# Tuning a minibinder against a cyanobacterial kinase

The target was a serine/threonine kinase protein from Cyanophyceae, possibly just one domain of it.

Target sequence: MITLSLMNPAQGTSIRDWSFTEETVIRIGRAPDNEVVLLSSVVSRHHVELRRERAHWEIFSLGANGTFIDGEQVTDQAKLMDGATIRLAASGPIIQVKIDHP

The starting design was a helical minibinder of 91 residues: SEEAELFIFNAIQDAKAYDENKDDKEMQKEILDNFKEDLKERFASYKSLKEVFSFYNQLVSELKKVGTKGAKVLIKLTKKTLKEFLKKQSQ

The predicted pose of the binder on its target:
Amino acid sequence: MITLSLMNPAQGTSIRDWSFTEETVIRIGRAPDNEVVLLSSVVSRHHVELRRERAHWEIFSLGANGTFIDGEQVTDQAKLMDGATIRLAASGPIIQVKIDHP
Amino acid sequence: SEEAELFIFNAIQDAKAYDENKDDKEMQKEILDNFKEDLKERFASYKSLKEVFSFYNQLVSELKKVGTKGAKVLIKLTKKTLKEFLKKQSQ
């Protein structure tokens, strides 16, 4: 199971959570066809794609304004670790990642 | 109303991003263009004008509480976008 939490940067609390148990592809962006719809204006319509490999998740950066994991920009793809912080665009929303193992 | 609250949260973040990018007019323009696009889609998603006005009033009220320059710019854009939407409805 993977849980994605939209964070309130002023309070450090979650505004909304999305949990996925069976999905192997999770798309994030402004477009309504994403699994996680973020209406931030610095976020591309199709900004991030998370793909589950057999034992881990990978993140793919598709958005024009970039994607940052724990403060470092992803050029194409990276491994997504439990507890990682994803920021979509440098001044955009923050997603906290939780990956639960059985 | 959960979707309305999420939109308003993102609008507040857009206001902050607008101010944080004072030296990047291209980014500021992108923020305004995308906000307007998303707002137009939101207005069109409602079944009635009563719902549109209810959402509009809530959004403007929350942005007024923020009170920053970015928030004021988004309020002006929201008012303009509503006027354009209502004009299309009369056609």
């Amino acid at each position: 199971m993977i849980t994605l939490s939209l964070m309130n940067p002023a309070q450090g609390t979650s505004i909304r959570d999305w949990s996925f148990t069976e999905e192997t592809v999770i798309r994030i962006g402004r477009a309504p066809d994403n699994e996680v719809v973020l209406l931030s204006s610095v976020v591309s319509r199709h900004h991030v794609e998370l793909r589950r490999e057999r034992a881990h998740w990978e993140i793919f950066s598709l958005g024009a304004n970039g994607t940052f994991i724990d403060g470092e920009q992803v050029t194409d793809q990276a491994k997504l670790m439990d507890g990682a912080t994803i920021r979509l665009a440098a001044s955009g929303p923050i997603i906290q990642v939780k990956i639960d193992h059985p | 109303s959960e979707e309305a609250e999420l939109f308003i949260f993102n609008a507040i973040q857009d206001a902050k991003a607008y101010d944080e990018n004072k030296d990047d007019k291209e980014m500021q323009k992108e923020i305004l263009d995308n906000f307007k696009e998303d707002l137009k889609e939101r207005f069109a998603s409602y079944k009635s004008l009563k719902e549109v006005f209810s959402f509009y009033n809530q959004l403007v009220s929350e942005l007024k509480k923020v009170g920053t320059k970015g928030a004021k710019v988004l309020i002006k854009l929201t008012k303009k976008t509503l006027k354009e939407f209502l004009k299309k409805q009369s056609q």

It met the target with its first two helices. Helix 1 lay against the target's L6, N8, I15 and L39, while helix 2 offered acidic side chains to the target's R30 and R45. Both helices hydrogen-bonded to the target's loop residue S41.

All structures and binding changes here were computed from predicted interfaces, and none was measured. A script chose the mutations, always in the binder, and each mutant was built from and compared with the best design so far.

## The polar face of helix 2

The E30D/S90A mutant was predicted to be a much weaker binder, and had no reliable pose. Binder E30 had hydrogen-bonded to the target's N65, while S90, in helix 4, had no lasting contact. The shorter aspartate may have fallen short, but the two mutations were not tested separately.

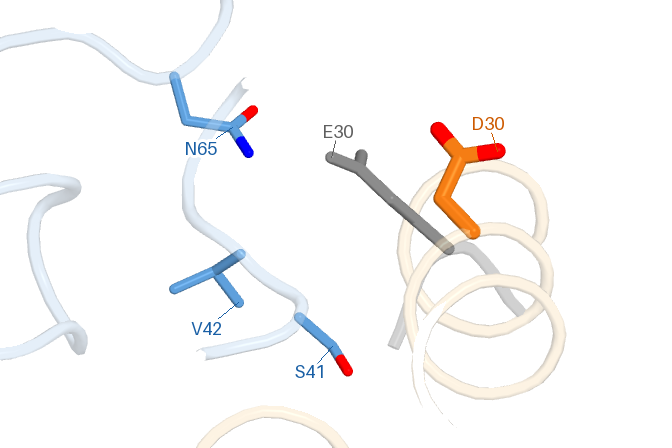
E30D near the target's S41, V42 and N65, with the old side chain in gray, the new one in orange and target residues in blue. Throughout, dashed lines are the polar contacts of just the one model drawn; the text counts only contacts that most of the models share.

E37V hurt predicted binding. The glutamate had formed salt bridges with the target's R30 and R45, and valine, short and uncharged, held on to neither. Binder E30 also let go of the target's N65. The arginines seemed to favor an acidic partner here.

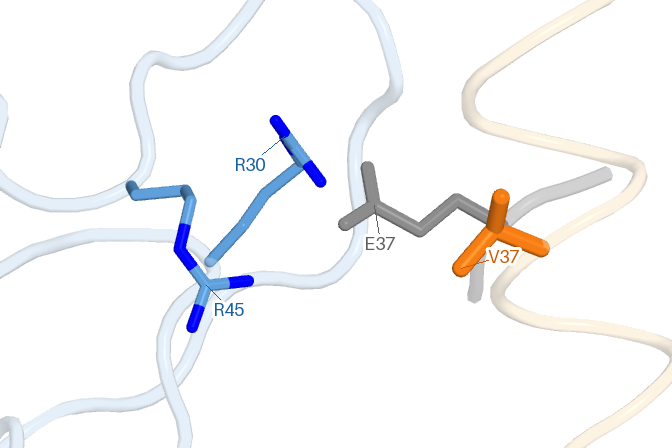
E37V beside the target's R30 and R45.

L6E/N34I made the modelled interaction far weaker, leaving no dependable pose. Binder L6, in helix 1, had only grazed the target, but N34 had hydrogen-bonded to the target's R30 and the backbone of S41. An isoleucine side chain cannot make those bonds, though the new charge at position 6 may also have contributed.

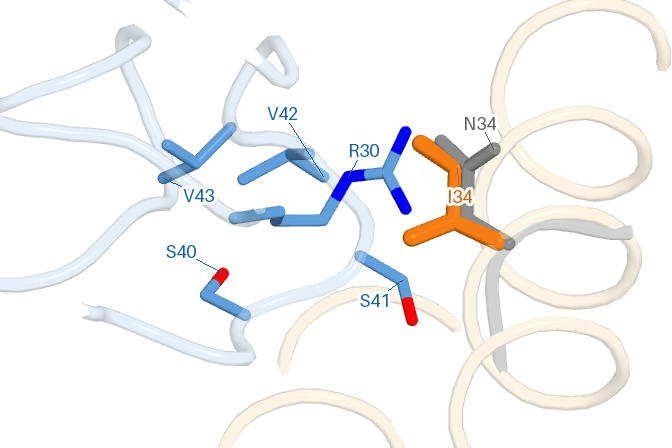
N34I, laid onto the earlier design's pose, with the target's R30, S40, S41, V42 and V43.

## Along helix 1

The E3D/E41S mutant was predicted to bind about as well as the starting design. Binder E3's salt bridge with the target's R16 dwindled to a faint touch, and binder position 41, in helix 2, made no lasting contact either way. That salt bridge appeared dispensable, at least in this pairing.

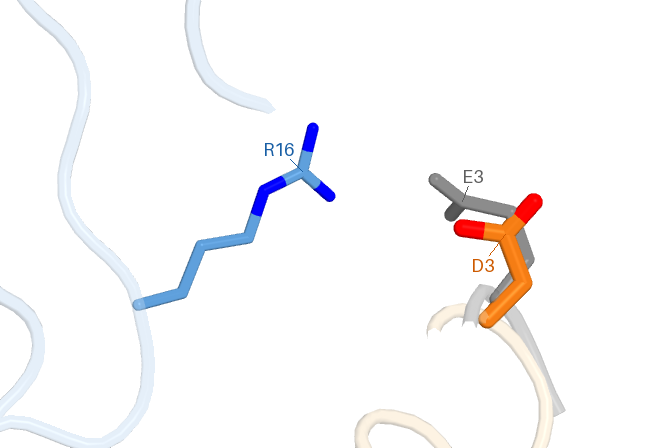
E3D beside the target's R16.

F7A/D14L badly hurt predicted binding, and no pose could be trusted. Binder F7 had rested on the target's L39, and D14 had hydrogen-bonded to the side chain and backbone of the target's S41. The mutant gave up both an aromatic ring and a hydrogen-bonding group, so either could have been responsible.

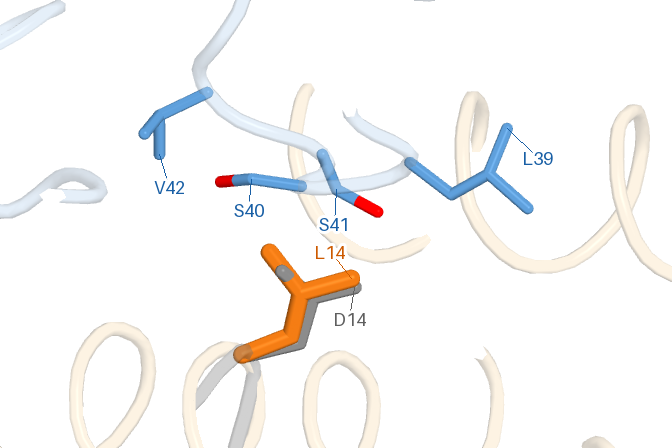
D14L, laid onto the earlier design's pose, with the target's L39, S40, S41 and V42.

Q13P made the computed interaction far weaker, again without a reliable pose. The glutamine had merely brushed the target's P9, so lost contact was an unlikely cause. Proline lacks the backbone NH that a helix relies on, and probably distorted helix 1 right beside D14.

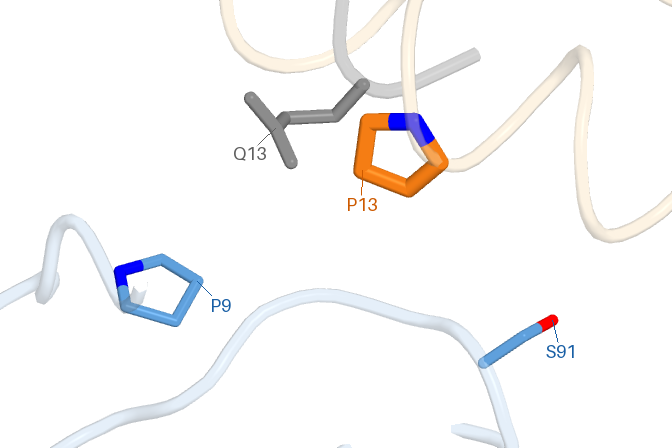
Q13P near the target's P9 and S91.

The N10F mutant was predicted to be a much stronger binder, and became the best design so far. Asparagine had rested only against the target's L39, whereas phenylalanine reached the target's L6, L38, L39 and S40. The ring most likely covered a leucine-rich patch that the small polar amide had left underused.

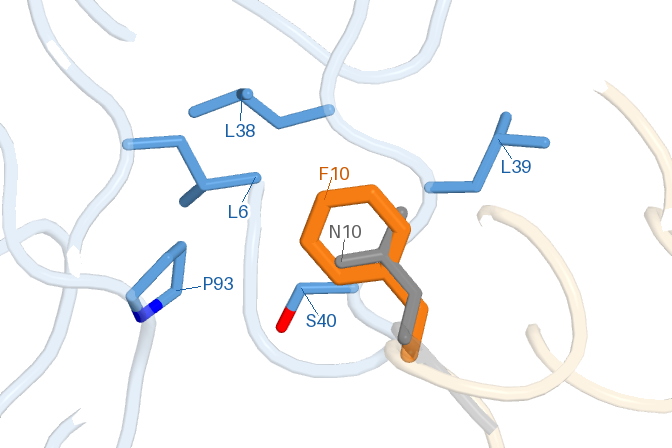
N10F among the target's L6, L38, L39, S40 and P93.

## Helix 2 and the target's loops

R42M helped predicted binding and was carried forward with N10F. Neither side chain at this helix 2 position held a contact, but binder F10 now reached the target's P93, and D38 settled against the target's L39. Removing a positive charge may have suited this arginine-bearing target, though the contacts gave no direct explanation.

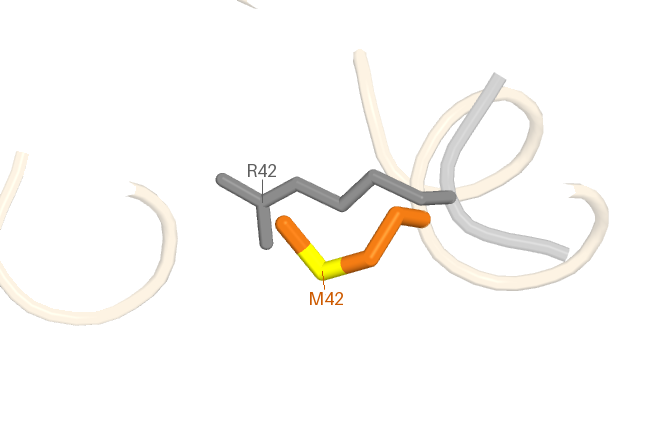
R42M, with no target residue close enough to be drawn.

N34Q made the modelled interaction far weaker. Glutamine kept the hydrogen bond to the target's R30 but lost the one to the backbone of S41. Binder E37 also lost its salt bridges, and F7 came off the target's L39. One extra methylene was apparently enough to misplace the amide and unsettle the interface.

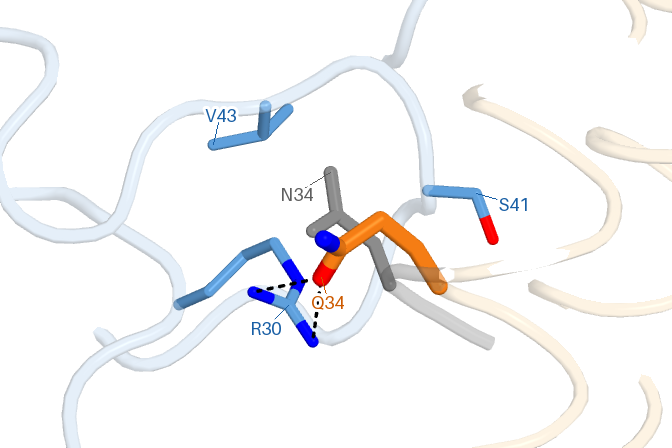
N34Q with the target's R30, S41 and V43.

The N34Y mutant was also predicted to be a much weaker binder. Tyrosine lay against the target's R30 and S41 but hydrogen-bonded to neither, while binder E30 lost the target's N65 and E37 lost R30. Bulk seemed a poor substitute for well-placed hydrogen bonds.

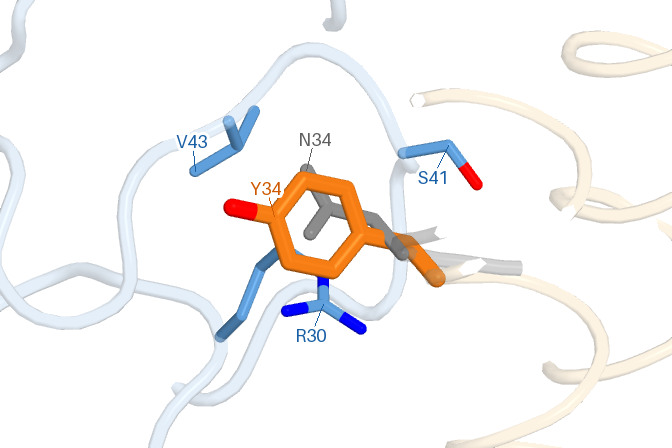
N34Y with the target's R30, S41 and V43.

## Either side of the target's L39–S41 loop

D14W badly hurt predicted binding and left no credible pose. A large indole replaced the small carboxylate that had hydrogen-bonded to the target's S41. Made alone, this mutation pointed to position 14 itself as sensitive, whether through lost bonds, crowding or both.

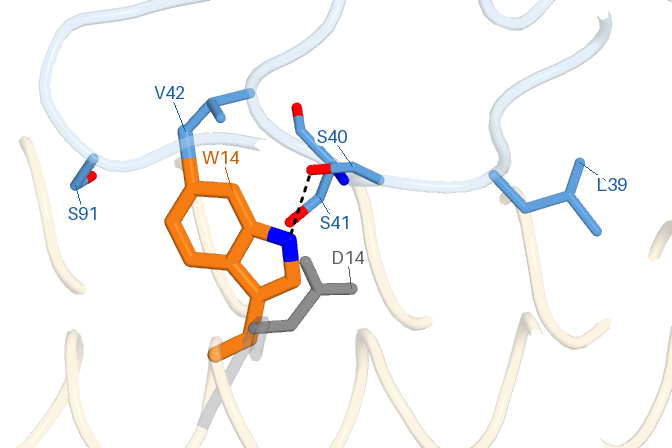
D14W near the target's L39, S40, S41, V42 and S91.

E2D/E41Y made the computed interaction stronger, and both mutations joined the best design so far. Binder position 2 gave up a faint touch on the target's R16. The new tyrosine rested on the target's P32, and binder M42 now reached the target's L39. Aromatic rings often sit well on proline, but the gain could not be assigned to either mutation.

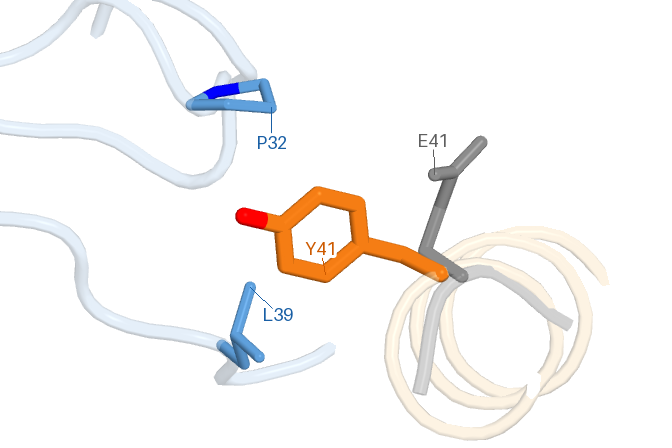
E41Y beside the target's P32 and L39.

The Y41S mutant was predicted to be neither stronger nor weaker, so the tyrosine stayed. Serine lost the contact with the target's P32, while binder M27 picked up the target's N65. The ring therefore seemed optional, and was a doubtful explanation for the preceding gain.

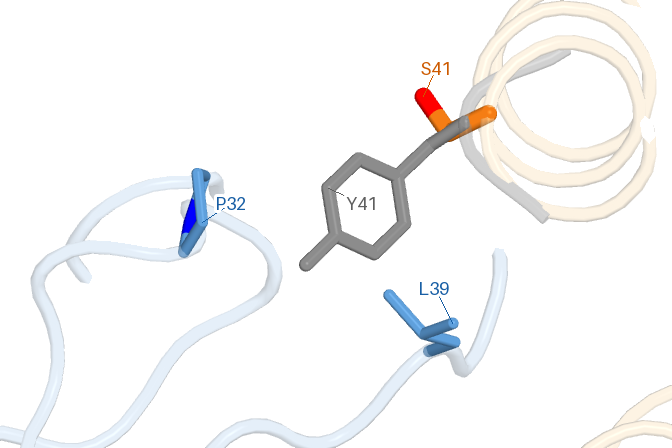
Y41S beside the target's P32 and L39.

## The leucine patch and the arginines

L6H/F10W greatly hurt predicted binding. Tryptophan lay against the target's R30 and L39, abandoning the target's L6, L38, S40 and P93. Binder position 6 went from grazing the target's L6, I15 and R16 to grazing R45, and binder E3 and E30 lost their polar contacts. The binder had evidently shifted, perhaps because the indole was too large, though the histidine could have played a part.

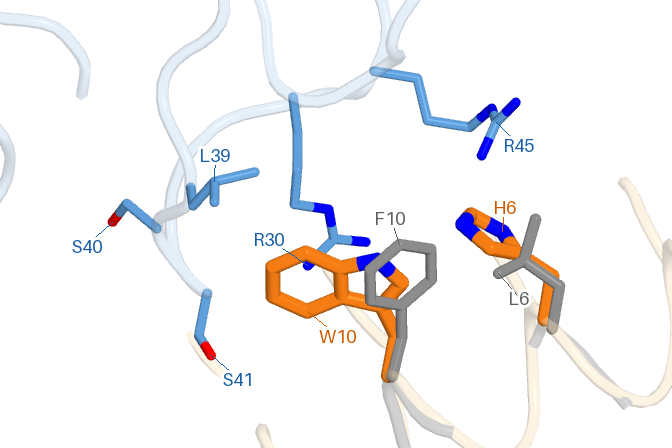
F10W and L6H, with the old binder laid onto the new pose, near the target's R30, L39, S40, S41 and R45.

F10Y/D38E made the modelled interaction far weaker. Tyrosine kept most of phenylalanine's contacts but lost the target's P93, and E38 kept the salt bridge to the target's R30 but left L39. Binder E3, F7 and Y41 lost their partners, although E20 and M27 gained the target's S91 and N65, respectively. Either the added hydroxyl or the longer acid may have disturbed a close fit.

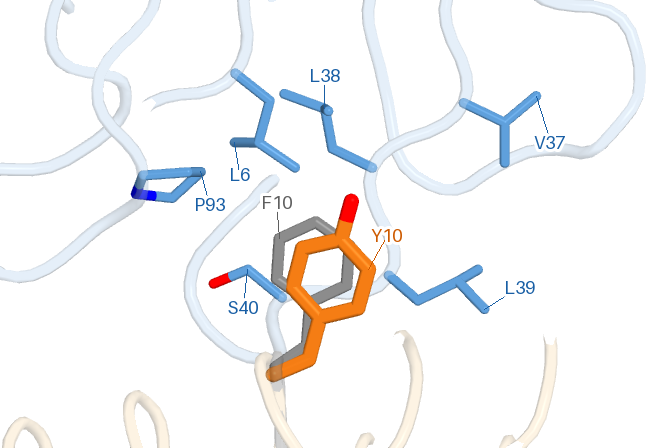
F10Y among the target's L6, V37, L38, L39, S40 and P93.

The L6G/E37I mutant was predicted to be a much weaker binder. Neither new residue held a contact, so the salt bridges to the target's R30 and R45 disappeared, as did the contacts of binder E3 and Y41. This echoed E37V, and glycine may have added to the cost by loosening helix 1.

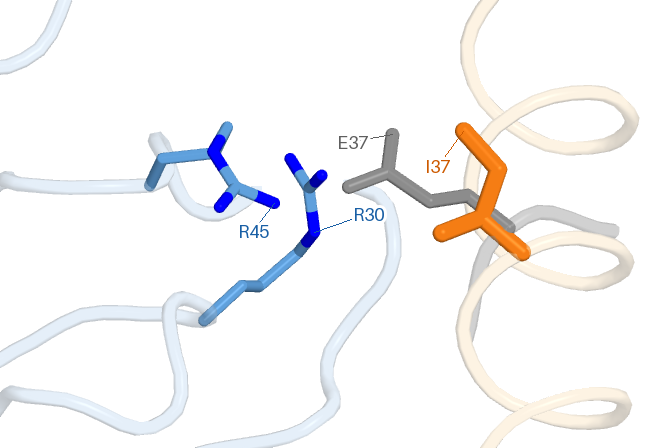
E37I beside the target's R30 and R45.

N34E badly hurt predicted binding. Glutamate formed a salt bridge with the target's R30, but the hydrogen bond to the target's S41 backbone vanished, along with binder E37's salt bridges. The new acid may have competed with E37. Yet neutral glutamine had caused those same losses, which suggested that asparagine's compact geometry mattered more than charge.

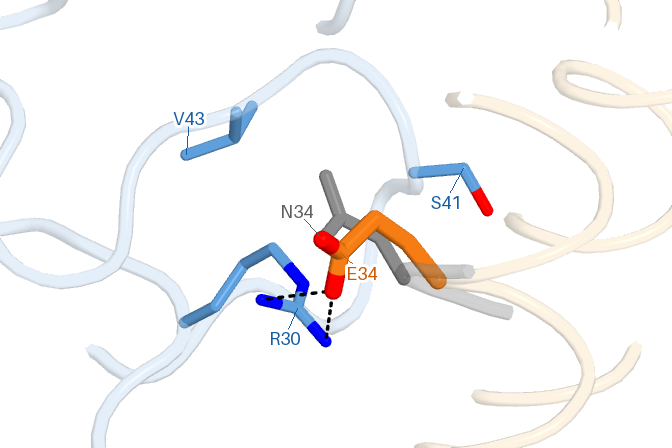
N34E with the target's R30, S41 and V43.

## Around the target's P9 and V42

Q13S left the computed interaction about the same and was not kept. Glutamine had only skimmed the target's P9 and P93, and serine made no lasting contact. This supported the idea that proline's effect here had come through the helix backbone.

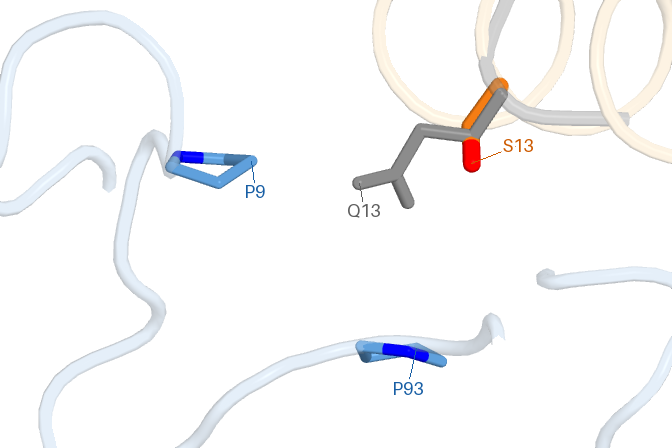
Q13S near the target's P9 and P93.

The I31R mutant was predicted to be the weaker binder. Arginine still lay against the target's S41 and V42, but the backbones of binder residues 31 and 35 no longer hydrogen-bonded to that serine, and E30 lost the target's N65. A compact hydrophobic side chain probably seated helix 2 better than a long, charged one.

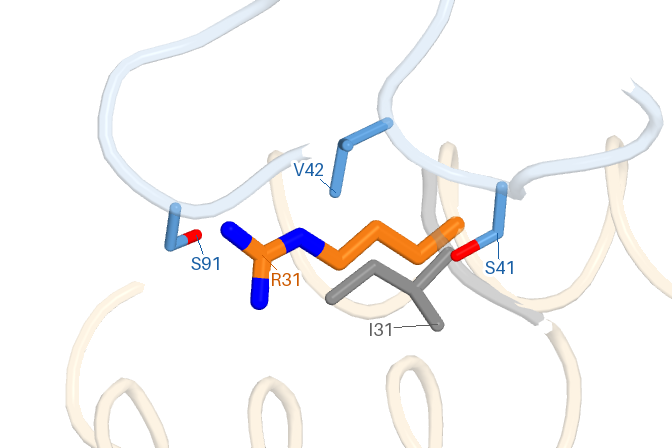
I31R with the target's S41, V42 and S91.

## What this target wants

The best design overall carried E2D/N10F/E41Y/R42M. It was predicted to bind far more strongly than the starting design, with a confidently modelled interface.

Final sequence: SDEAELFIFFAIQDAKAYDENKDDKEMQKEILDNFKEDLKYMFASYKSLKEVFSFYNQLVSELKKVGTKGAKVLIKLTKKTLKEFLKKQSQ

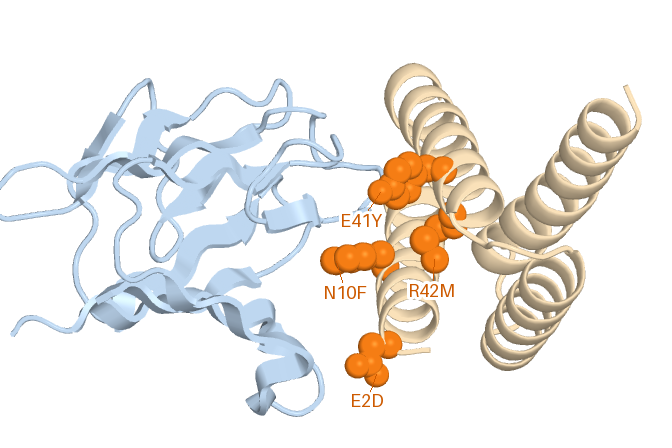
The final complex, with the target in pale blue, the binder in pale orange and side chains that differ from the start as orange spheres.

The predictions favored phenylalanine at binder position 10, covering the target's L6, L38, L39 and P93. Tyrosine and tryptophan fared poorly there, though each came with a second mutation. Binder F7 and F9 extended this hydrophobic face, but neither was tested alone.

Around the target's S41, the predictions favored short hydrogen-bonding side chains, aspartate at binder position 14 and asparagine at 34, with hydrophobic I31 alongside. Facing the target's R30 and R45, they favored glutamate at 37, with D38 also pairing with R30. Methionine was preferred to arginine at 42, while binder positions 13 and 41 tolerated serine.

The predictions argued against proline within helix 1, bulk at 14, longer side chains at 34, arginine at 31 and small hydrophobic residues at 37. Their clearest gain came from covering the target's leucine patch while keeping the hydrogen bonds around its S41 intact.